Nanobody variants against dihydrofolate reductase

The target is dihydrofolate reductase, the enzyme that reduces dihydrofolate to tetrahydrofolate. The binding site spans a helical stretch, the neighbouring strands and a few loop residues, and it mixes aromatic surfaces with acidic side chains.

Target sequence: MIQCVFAIGDTKMSDENWAFGFKGGLPWGRPIKKDMENFKMRTMGDVDLAAVVMGRNTFESLPKALEGRVNVVVSTDTSKPAPKAKNGDQPDVYTAITNDGGLKELLEVIEKLQGLVSVIGGPSLIEKAVDFADRIVLTYVQRAGINDPFEYDVGISKEMIQELYFDFATKEEHNYFLDDYLISEQILERKKA

Starting nanobody (VHH) sequence: QVQLVESGGGLVQPGGSLRLSCAASGRGFDKLIINWVRQPPGKGLEWVSGISKNGKKTTYADSVEGRFTIIRDNDKKMVYLQMTSLKTEDTAVYYCAKGGFPPFPPLFDYEGQGTQVTVSS

The predicted pose of the binder on its target:
Amino acid sequence: MIQCVFAIGDTKMSDENWAFGFKGGLPWGRPIKKDMENFKMRTMGDVDLAAVVMGRNTFESLPKALEGRVNVVVSTDTSKPAPKAKNGDQPDVYTAITNDGGLKELLEVIEKLQGLVSVIGGPSLIEKAVDFADRIVLTYVQRAGINDPFEYDVGISKEMIQELYFDFATKEEHNYFLDDYLISEQILERKKA
Amino acid sequence: QVQLVESGGGLVQPGGSLRLSCAASGRGFDKLIINWVRQPPGKGLEWVSGISKNGKKTTYADSVEGRFTIIRDNDKKMVYLQMTSLKTEDTAVYYCAKGGFPPFPPLFDYEGQGTQVTVSS
Repeated sequence: MIQCVFAIGDTKMSDENWAFGFKGGLPWGRPIKKDMENFKMRTMGDVDLAAVVMGRNTFESLPKALEGRVNVVVSTDTSKPAPKAKNGDQPDVYTAITNDGGLKELLEVIEKLQGLVSVIGGPSLIEKAVDFADRIVLTYVQRAGINDPFEYDVGISKEMIQELYFDFATKEEHNYFLDDYLISEQILERKKA
Repeated sequence: QVQLVESGGGLVQPGGSLRLSCAASGRGFDKLIINWVRQPPGKGLEWVSGISKNGKKTTYADSVEGRFTIIRDNDKKMVYLQMTSLKTEDTAVYYCAKGGFPPFPPLFDYEGQGTQVTVSS
């Protein structure tokens, strides 16, 4: 199973992006417990040792490496040292990807070895990986108040998110009200040809 | 800025057919993904169908798949919703919209008054 697993935050209707990151962290600041529990469950799955694949900036934004999963960081430039999480943890794998064919091959190798691989960020890596994914786990976060969008300095294209629904169908939807947030988790599966 | 205006609603019997129209005005219509959303009586909005910028890809809610067809004509700045095998559950005000994504209807940007479809025996 190759999947993308990520969360987006509400933004103004006039914005071209959903919120993905802010000041090296989440747009909503502190992690939301239910979102983190869902993320762990979805990225671990039912396999012995799942993998997570991400870009440099996403790994550096983590408080620590993701426990119980093989942490794979991909970069277009590995002349720099491997990134560190905020606590100093290093990834299990640090490798170069120079084109979309290389990303596909990496994801397929990891899938074969680990059974489950999840691409978790950042936006440019997700935009490439959705072409190869069997499943998307998309979490939408909004504040409970009316017209209270998130600030962000890392965005993900609203158009790219809309385009997912041409190739993927929603199979599950889970809605939560927690800590002044509305959270919607969707499981999208690739449509059969 | 693009403005979208719905038309073509009416009263039909169960099993009947109807074609809704969405007329666009302004610049940039051909660069927008367009969706139909609907609001059944006393309920919230629900997503119905979407069409890509060039009209080559379409998507449908499970409840309408196989019965509804979304079509786009960028030269005429039009989107259509061809509805067939209509059911009483299809009774709603229908809107064409930009932005948003399923299943989050409040995220869709619609500015028209919508068009009423009533399916009644």

Every structure and outcome here is computed, and none has been confirmed by experiment. Numbering is sequential along each chain and follows no antibody scheme.

In the starting complex, binder Ile33, Ser52, Lys57 and Thr59 surround target Phe166, while binder Lys53 and Lys57 form salt bridges with target Glu159 and Asp167, respectively. The binder's CDR3 loop runs from the helix across the strands, placing Phe101 among target Ile8, Trp18, Tyr140, Ile161, Gln162 and Tyr165. Each variant is made from, and compared with, the best design so far, called the incumbent.

In the Asp109Leu variant, predicted recognition of the target is far poorer than in the incumbent, the starting design. Binder Asp109, late in CDR3, rests against target Met13. Leucine might seem a natural partner for methionine, but it removes a charge that may be well solvated there. The variant has no reliable pose, so the cause is uncertain, and Asp109 stays.

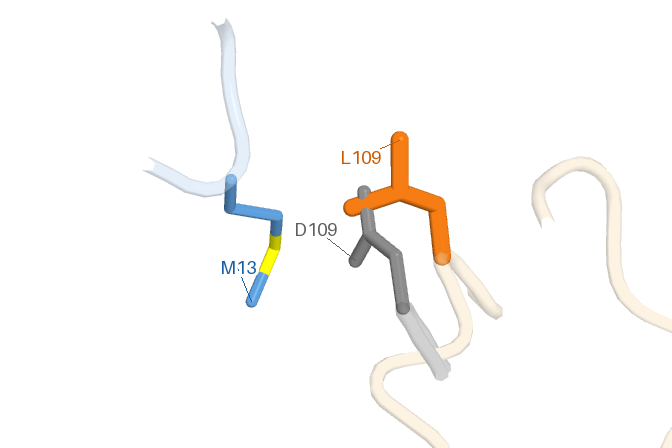
Asp109Leu beside target Met13, with the old side chain gray, the new one orange and the target's residues blue. Throughout, dashed lines are the polar contacts of just the one model drawn; the discussion ignores those that don't recur across predictions.

Status of Gly100Ser: predicted affinity is diminished versus the incumbent. Binder Gly100 hydrogen bonds through its backbone to target Gln162. Serine adds a side chain and narrows the available backbone angles, which may disturb this part of CDR3. The new complex is too uncertain to confirm that, and glycine is kept.

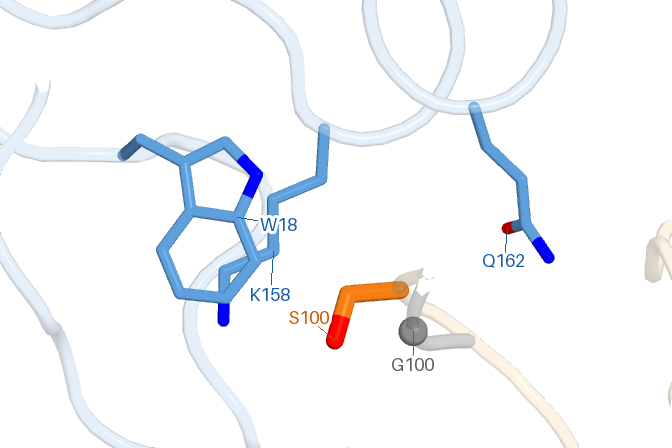
Gly100Ser with target Trp18, Lys158 and Gln162.

Given Asp109Glu, the variant is expected to fall short of the incumbent in binding the target. Glutamate keeps the charge but reaches further than the aspartate that lies against target Met13, and no dependable pose emerges. The loss is smaller than with leucine, suggesting that both charge and short length matter. The replacement is dropped.

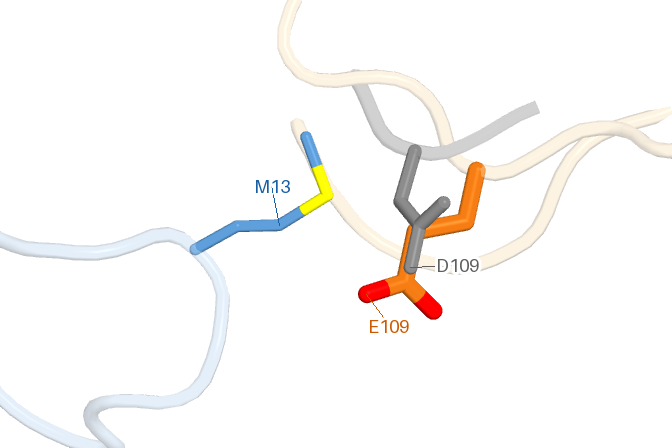
Asp109Glu next to target Met13.

In the Pro102Ser variant, modelled recognition is poorer than in the incumbent. Binder Pro102 lies against target Tyr165 and also hydrogen bonds to it through the backbone. Serine gives up the ring's nonpolar surface and its restraint on the loop, either of which could matter. The variant cannot be placed with confidence, and proline remains.

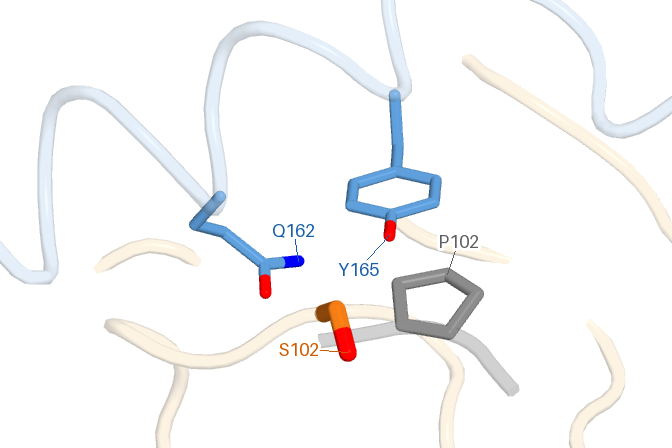
Pro102Ser with target Gln162 and Tyr165.

Status of Ile51Met: computed affinity is greatly diminished versus the incumbent. Binder Ile51, at the start of CDR2, only grazes target Phe166, and the variant has no trustworthy pose, so contacts do not explain the loss. The branched isoleucine may help support the adjacent binder residues Ser52 and Lys53. It is retained.

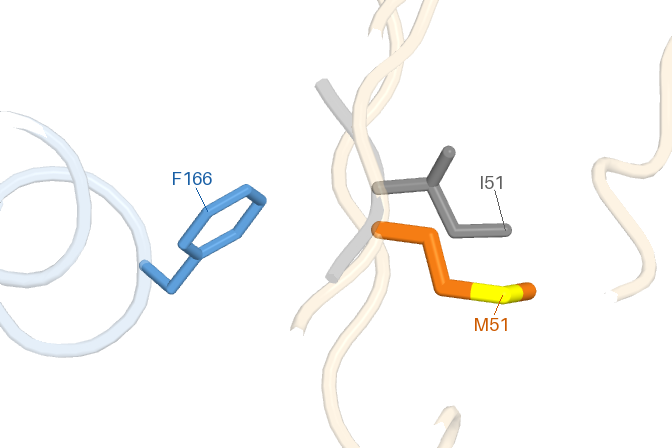
Ile51Met near target Phe166.

Given Lys31Glu, the variant is expected to surpass the incumbent in binding the target. Binder Lys31, in CDR1, has no consistent target contact, and the glutamate only brushes target Glu159. Elsewhere, binder Phe101 loses contact with target Ile8, binder Phe104 with target Gln186, and binder Pro102 loses its backbone hydrogen bond to target Tyr165. These changes do not account for the gain. The variant becomes the incumbent, and Glu31 is carried forward.

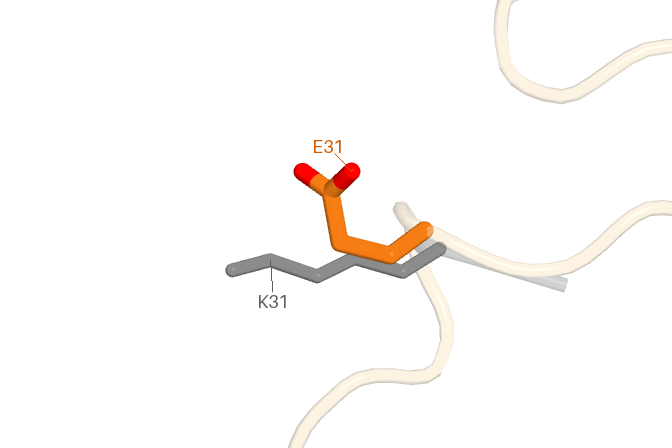
Lys31Glu, with no target residue close enough to be drawn.

In the Pro102Gly variant, predicted recognition is poorer than in the incumbent. Proline sits against target Tyr165, whereas glycine hardly reaches it. Binder Phe104 also trades its contact with target Tyr140 for one with target Gln186. A more flexible loop with less surface against the tyrosine is a plausible cause, and the replacement is discarded.

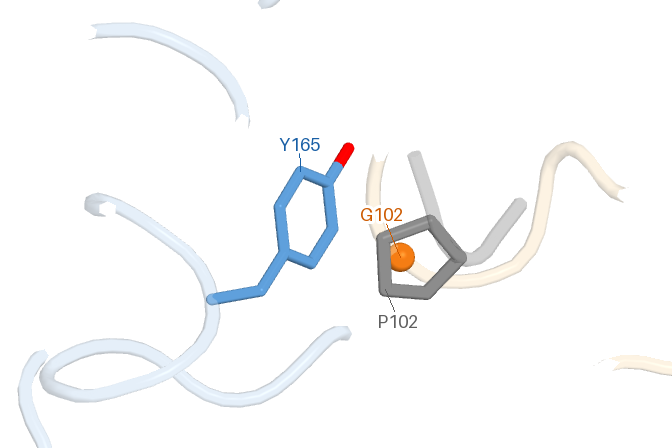
Pro102Gly beside target Tyr165.

Status of Lys53Tyr + Gly99Thr: predicted affinity is much lower than the incumbent's. Tyrosine cannot keep the salt bridge from binder Lys53 to target Glu159. Threonine adds a branched side chain where the backbone of binder Gly99 hydrogen bonds to target Gln162. No reliable pose results, and the blame cannot be divided between the replacements. Neither is kept.

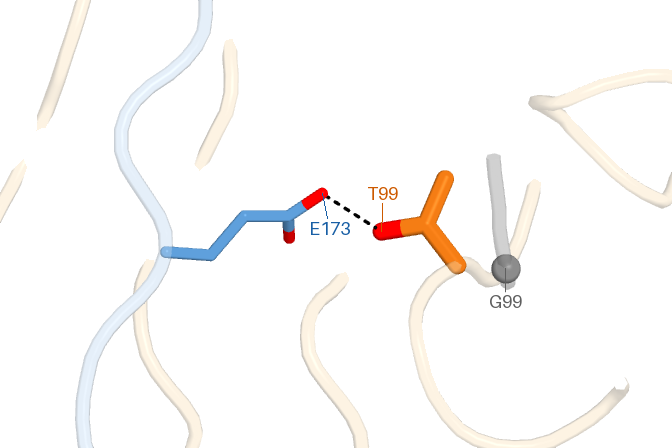
Gly99Thr with target Glu173, the old binder laid onto the new pose.

Given Pro102Tyr, the variant is expected to fall far short of the incumbent. An aromatic ring could in principle stack on target Tyr165, as the proline ring rests there, but the binder finds no convincing placement. With serine and glycine also unfavorable, the position appears to need proline's compact shape or constrained backbone. Pro102 stays.

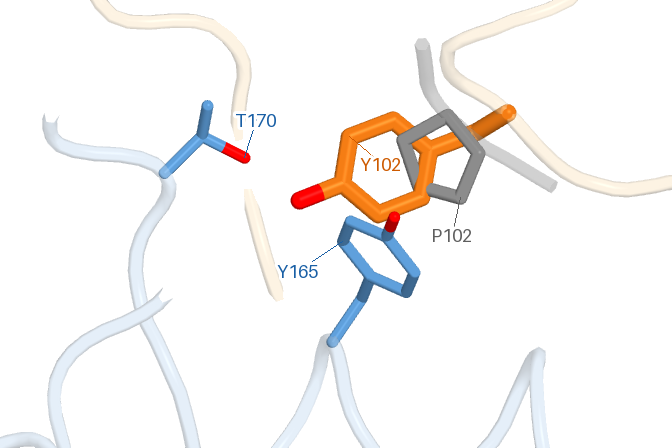
Pro102Tyr with target Tyr165 and Thr170.

In the Phe101Met variant, computed recognition is improved over the incumbent. Binder Phe101 at this stage contacts target Trp18, Leu138, Tyr140, Ile161 and Tyr165. Methionine gives up Leu138, reaches target Ile8 and keeps the rest. Its flexible, nonpolar side chain may follow the shape of this hydrophobic pocket better than a rigid ring. Met101 joins Glu31 in the new incumbent.

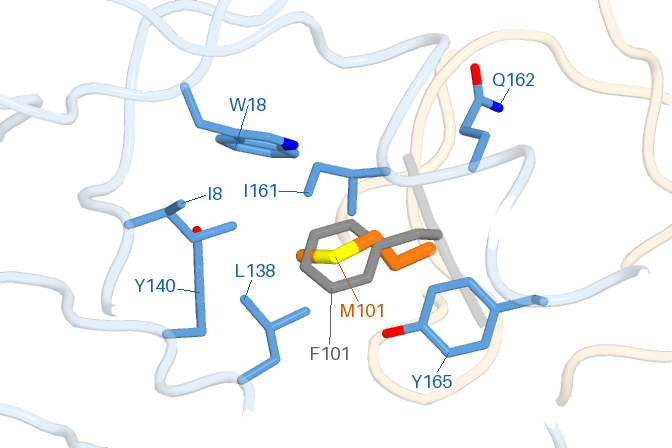
Phe101Met among target Ile8, Trp18, Leu138, Tyr140, Ile161, Gln162 and Tyr165.

Status of Gly99Gln + Pro103Trp: modelled affinity is sharply diminished versus the incumbent. Binder Gly99 makes the backbone hydrogen bond to target Gln162, and binder Pro103 lies against target Tyr165 and Gln186. Both replacements add bulk and alter backbone preferences, so either could reshape CDR3. The pose is too doubtful to say more, and both are dropped.

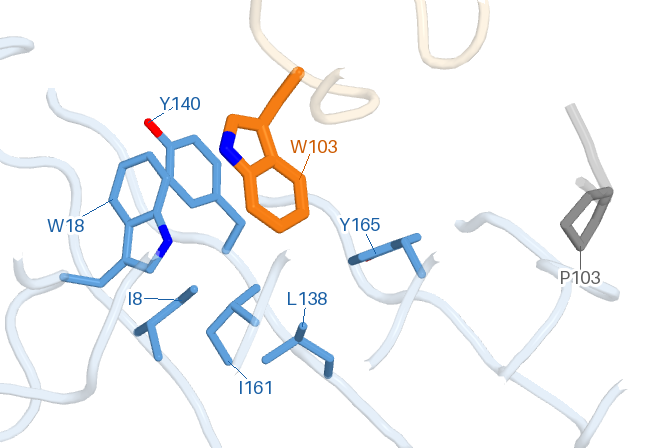
Pro103Trp with target Ile8, Trp18, Leu138, Tyr140, Ile161 and Tyr165, the old binder laid onto the new pose.

Given Gly99Ala + Phe104Trp, binding is expected to be far weaker than the incumbent's. Binder Ala99 loses the backbone hydrogen bond and only skims target Glu159 and Gln162. Binder Trp104 keeps target Ser184 and Gln186 but leaves Tyr140 and hydrogen bonds to Glu173. Binder Pro103 comes away from target Tyr165 and Gln186, while binder Ile33 gains contacts with target Glu159 and Glu163. The binder seems to shift into a poorer fit, though neither replacement can be singled out. The incumbent stands.

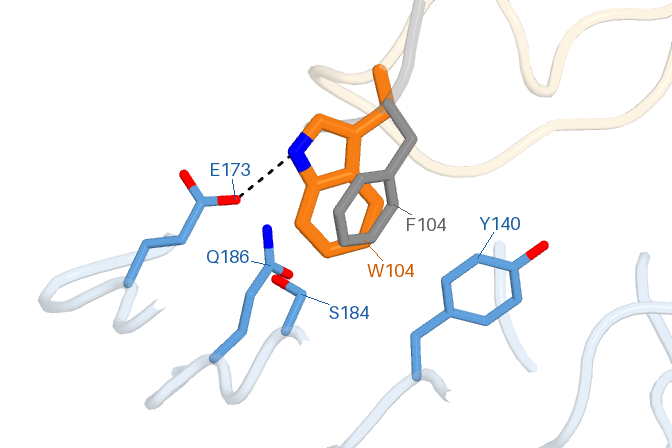
Phe104Trp with target Tyr140, Glu173, Ser184 and Gln186.

In the Phe104His + Pro106Ser variant, predicted recognition is improved over the incumbent. Binder Phe104 lies against target Tyr140, Ser184 and Gln186. Histidine stays on Tyr140 and hydrogen bonds to Ser184, so a smaller, polar ring may suit this partly polar strand surface. Binder residue 106 has only a glancing contact with target Met13 as either proline or serine, but it could affect loop shape, so the credit belongs to the pair. Both enter the incumbent.

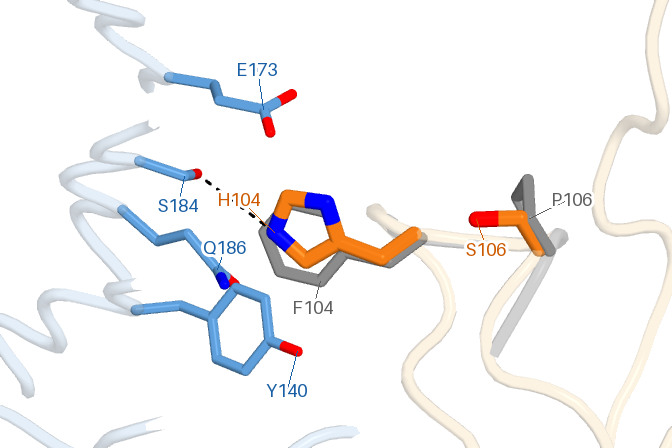
Phe104His + Pro106Ser with target Tyr140, Glu173, Ser184 and Gln186.

Status of Ile33Asn + Asp109Trp: computed affinity falls far below the incumbent's. Binder Ile33 rests on target Gln162 and Phe166; asparagine keeps Phe166 and forms hydrogen bonds to target Glu159. Binder Trp109 retains target Met13 and adds Ser14. The new contacts do not explain the loss, which may reflect the cost of burying an amide or, as earlier, the removal of Asp109. Neither replacement is kept.

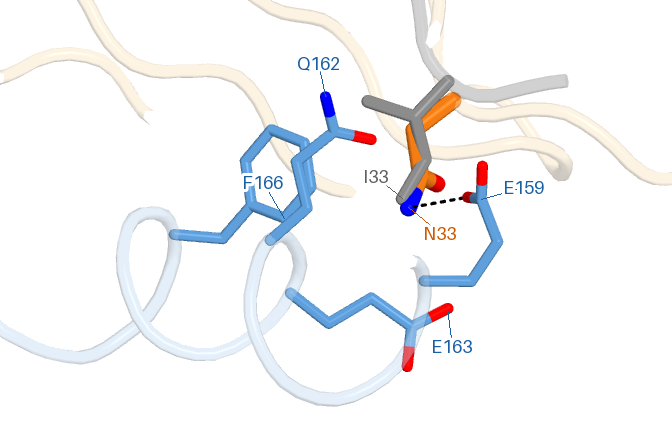
Ile33Asn with target Glu159, Gln162, Glu163 and Phe166.

Given Leu107Tyr, the variant is expected to bind much less well than the incumbent. Binder Leu107 nestles against target Trp18 and Tyr140. Tyrosine keeps Tyr140 and hydrogen bonds to target Gln142, but loses Trp18. Binder His104 also leaves target Tyr140 and gains a hydrogen bond to target Glu173. The new polar contacts apparently fail to repay the lost packing on aromatic rings, and leucine stays.

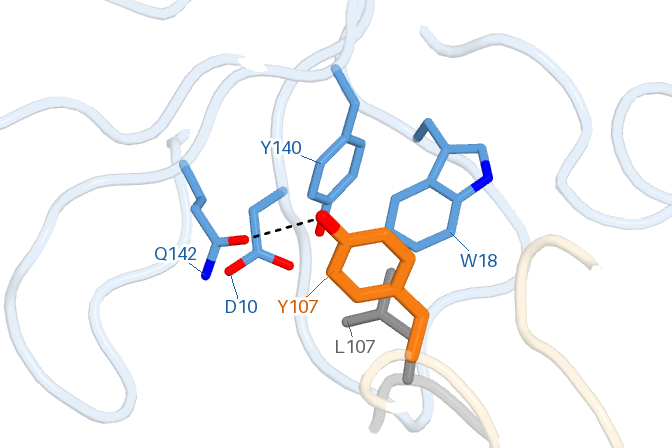
Leu107Tyr with target Asp10, Trp18, Tyr140 and Gln142.

In the Ile33Asp + Phe108Val variant, modelled recognition is far poorer than in the incumbent. Binder Asp33 still touches target Phe166 and now hydrogen bonds to Gln162, but brings its negative charge close to target Glu163. Binder residue 108 scarcely meets target Met13 before or after, while binder Met101 loses target Ile8 and Trp18. Charge repulsion and weaker support for CDR3 are both possible causes. The pair is rejected.

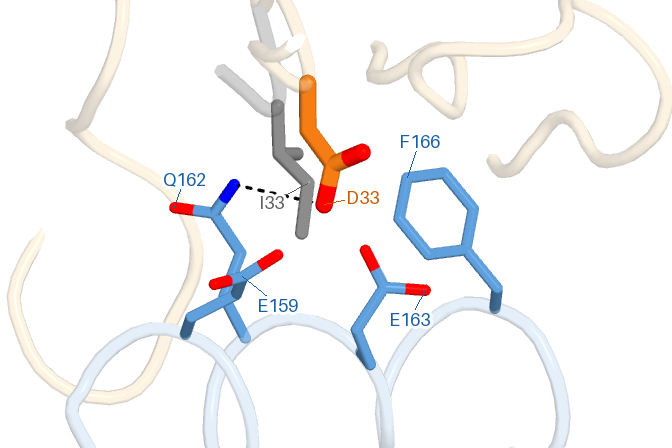
Ile33Asp with target Glu159, Gln162, Glu163 and Phe166.

Status of Pro102Gly, now made in the loop carrying Met101, His104 and Ser106: predicted affinity is greatly diminished versus the incumbent. Glycine again makes only faint contact with target Tyr165. In addition, binder Thr59, Pro103 and His104 lose their packing against target Tyr165, Gln186 and Tyr140, respectively. This spread suggests that the proline organizes the interface beyond its own contact, and it is retained.

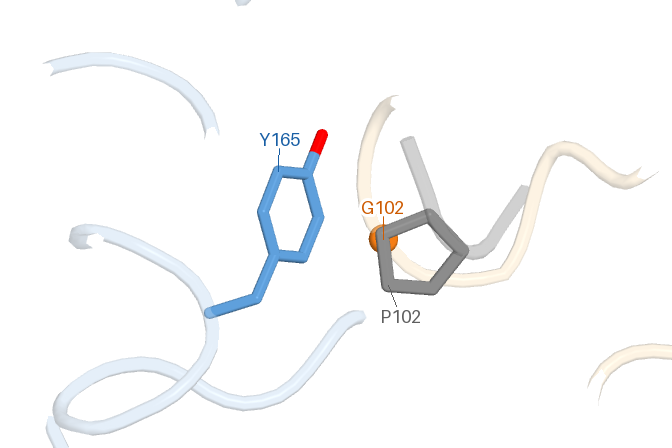
Pro102Gly with target Tyr165.

Given Met101Phe + His104Phe, the variant is expected to fall far short of the incumbent. Both replacements restore starting residues. Binder Phe101 loses the contact with target Ile8, and binder Phe104 touches target Tyr140 and Ser184 without the hydrogen bond. Binder Gly100 regains its backbone hydrogen bond to target Gln162, evidently without compensating. The result supports Met101 and His104 together but does not separate them, and the incumbent is unchanged.

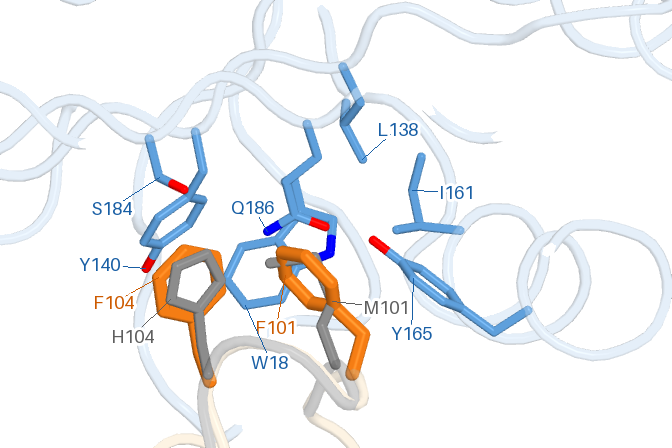
Met101Phe + His104Phe with target Trp18, Leu138, Tyr140, Ile161, Tyr165, Ser184 and Gln186.

The best design overall carries Lys31Glu + Phe101Met + Phe104His + Pro106Ser. It is predicted to bind far better than the starting nanobody, and its interface is modelled with confidence.

Final sequence: QVQLVESGGGLVQPGGSLRLSCAASGRGFDELIINWVRQPPGKGLEWVSGISKNGKKTTYADSVEGRFTIIRDNDKKMVYLQMTSLKTEDTAVYYCAKGGMPPHPSLFDYEGQGTQVTVSS

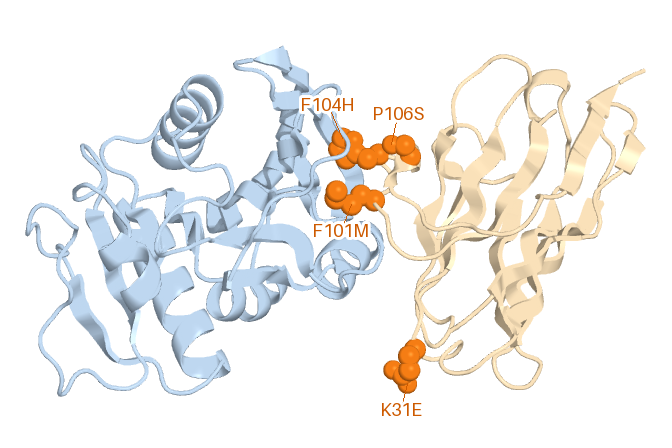
The whole final complex, with the target pale blue, the binder pale orange and the side chains that differ from the start as orange spheres.

Against this target, the predictions favor a CDR3 that fits closely against target Trp18, Tyr140 and Tyr165. On the binder, that means a flexible hydrophobic methionine at 101, proline at 102 and leucine at 107. A small polar ring at 104, able to touch target Tyr140 while hydrogen bonding to Ser184, is favored in the company of binder Ser106. Binder Gly100, Ile51, Asp109 and Glu31 are also preferred to the alternatives tried, although contacts say little about why.

Along the target helix, the favored design keeps nonpolar binder Ile33, with Ser52 and Thr59, against target Phe166, and binder Lys53 and Lys57 paired with target Glu159 and Asp167. Binder Gly99 offers its backbone to target Gln162, and binder Pro103 spans target Tyr165 and Gln186. The evidence is less direct here, since binder positions 33, 53, 99 and 103 change only in paired replacements, and 52, 57 and 59 are untested.

The predictions disfavor added bulk in CDR3, replacement of its glycines or Pro102, and probably an acidic side chain beside target Glu163. They also give no reward for new hydrogen bonds that come at the expense of packing against the target's aromatic residues.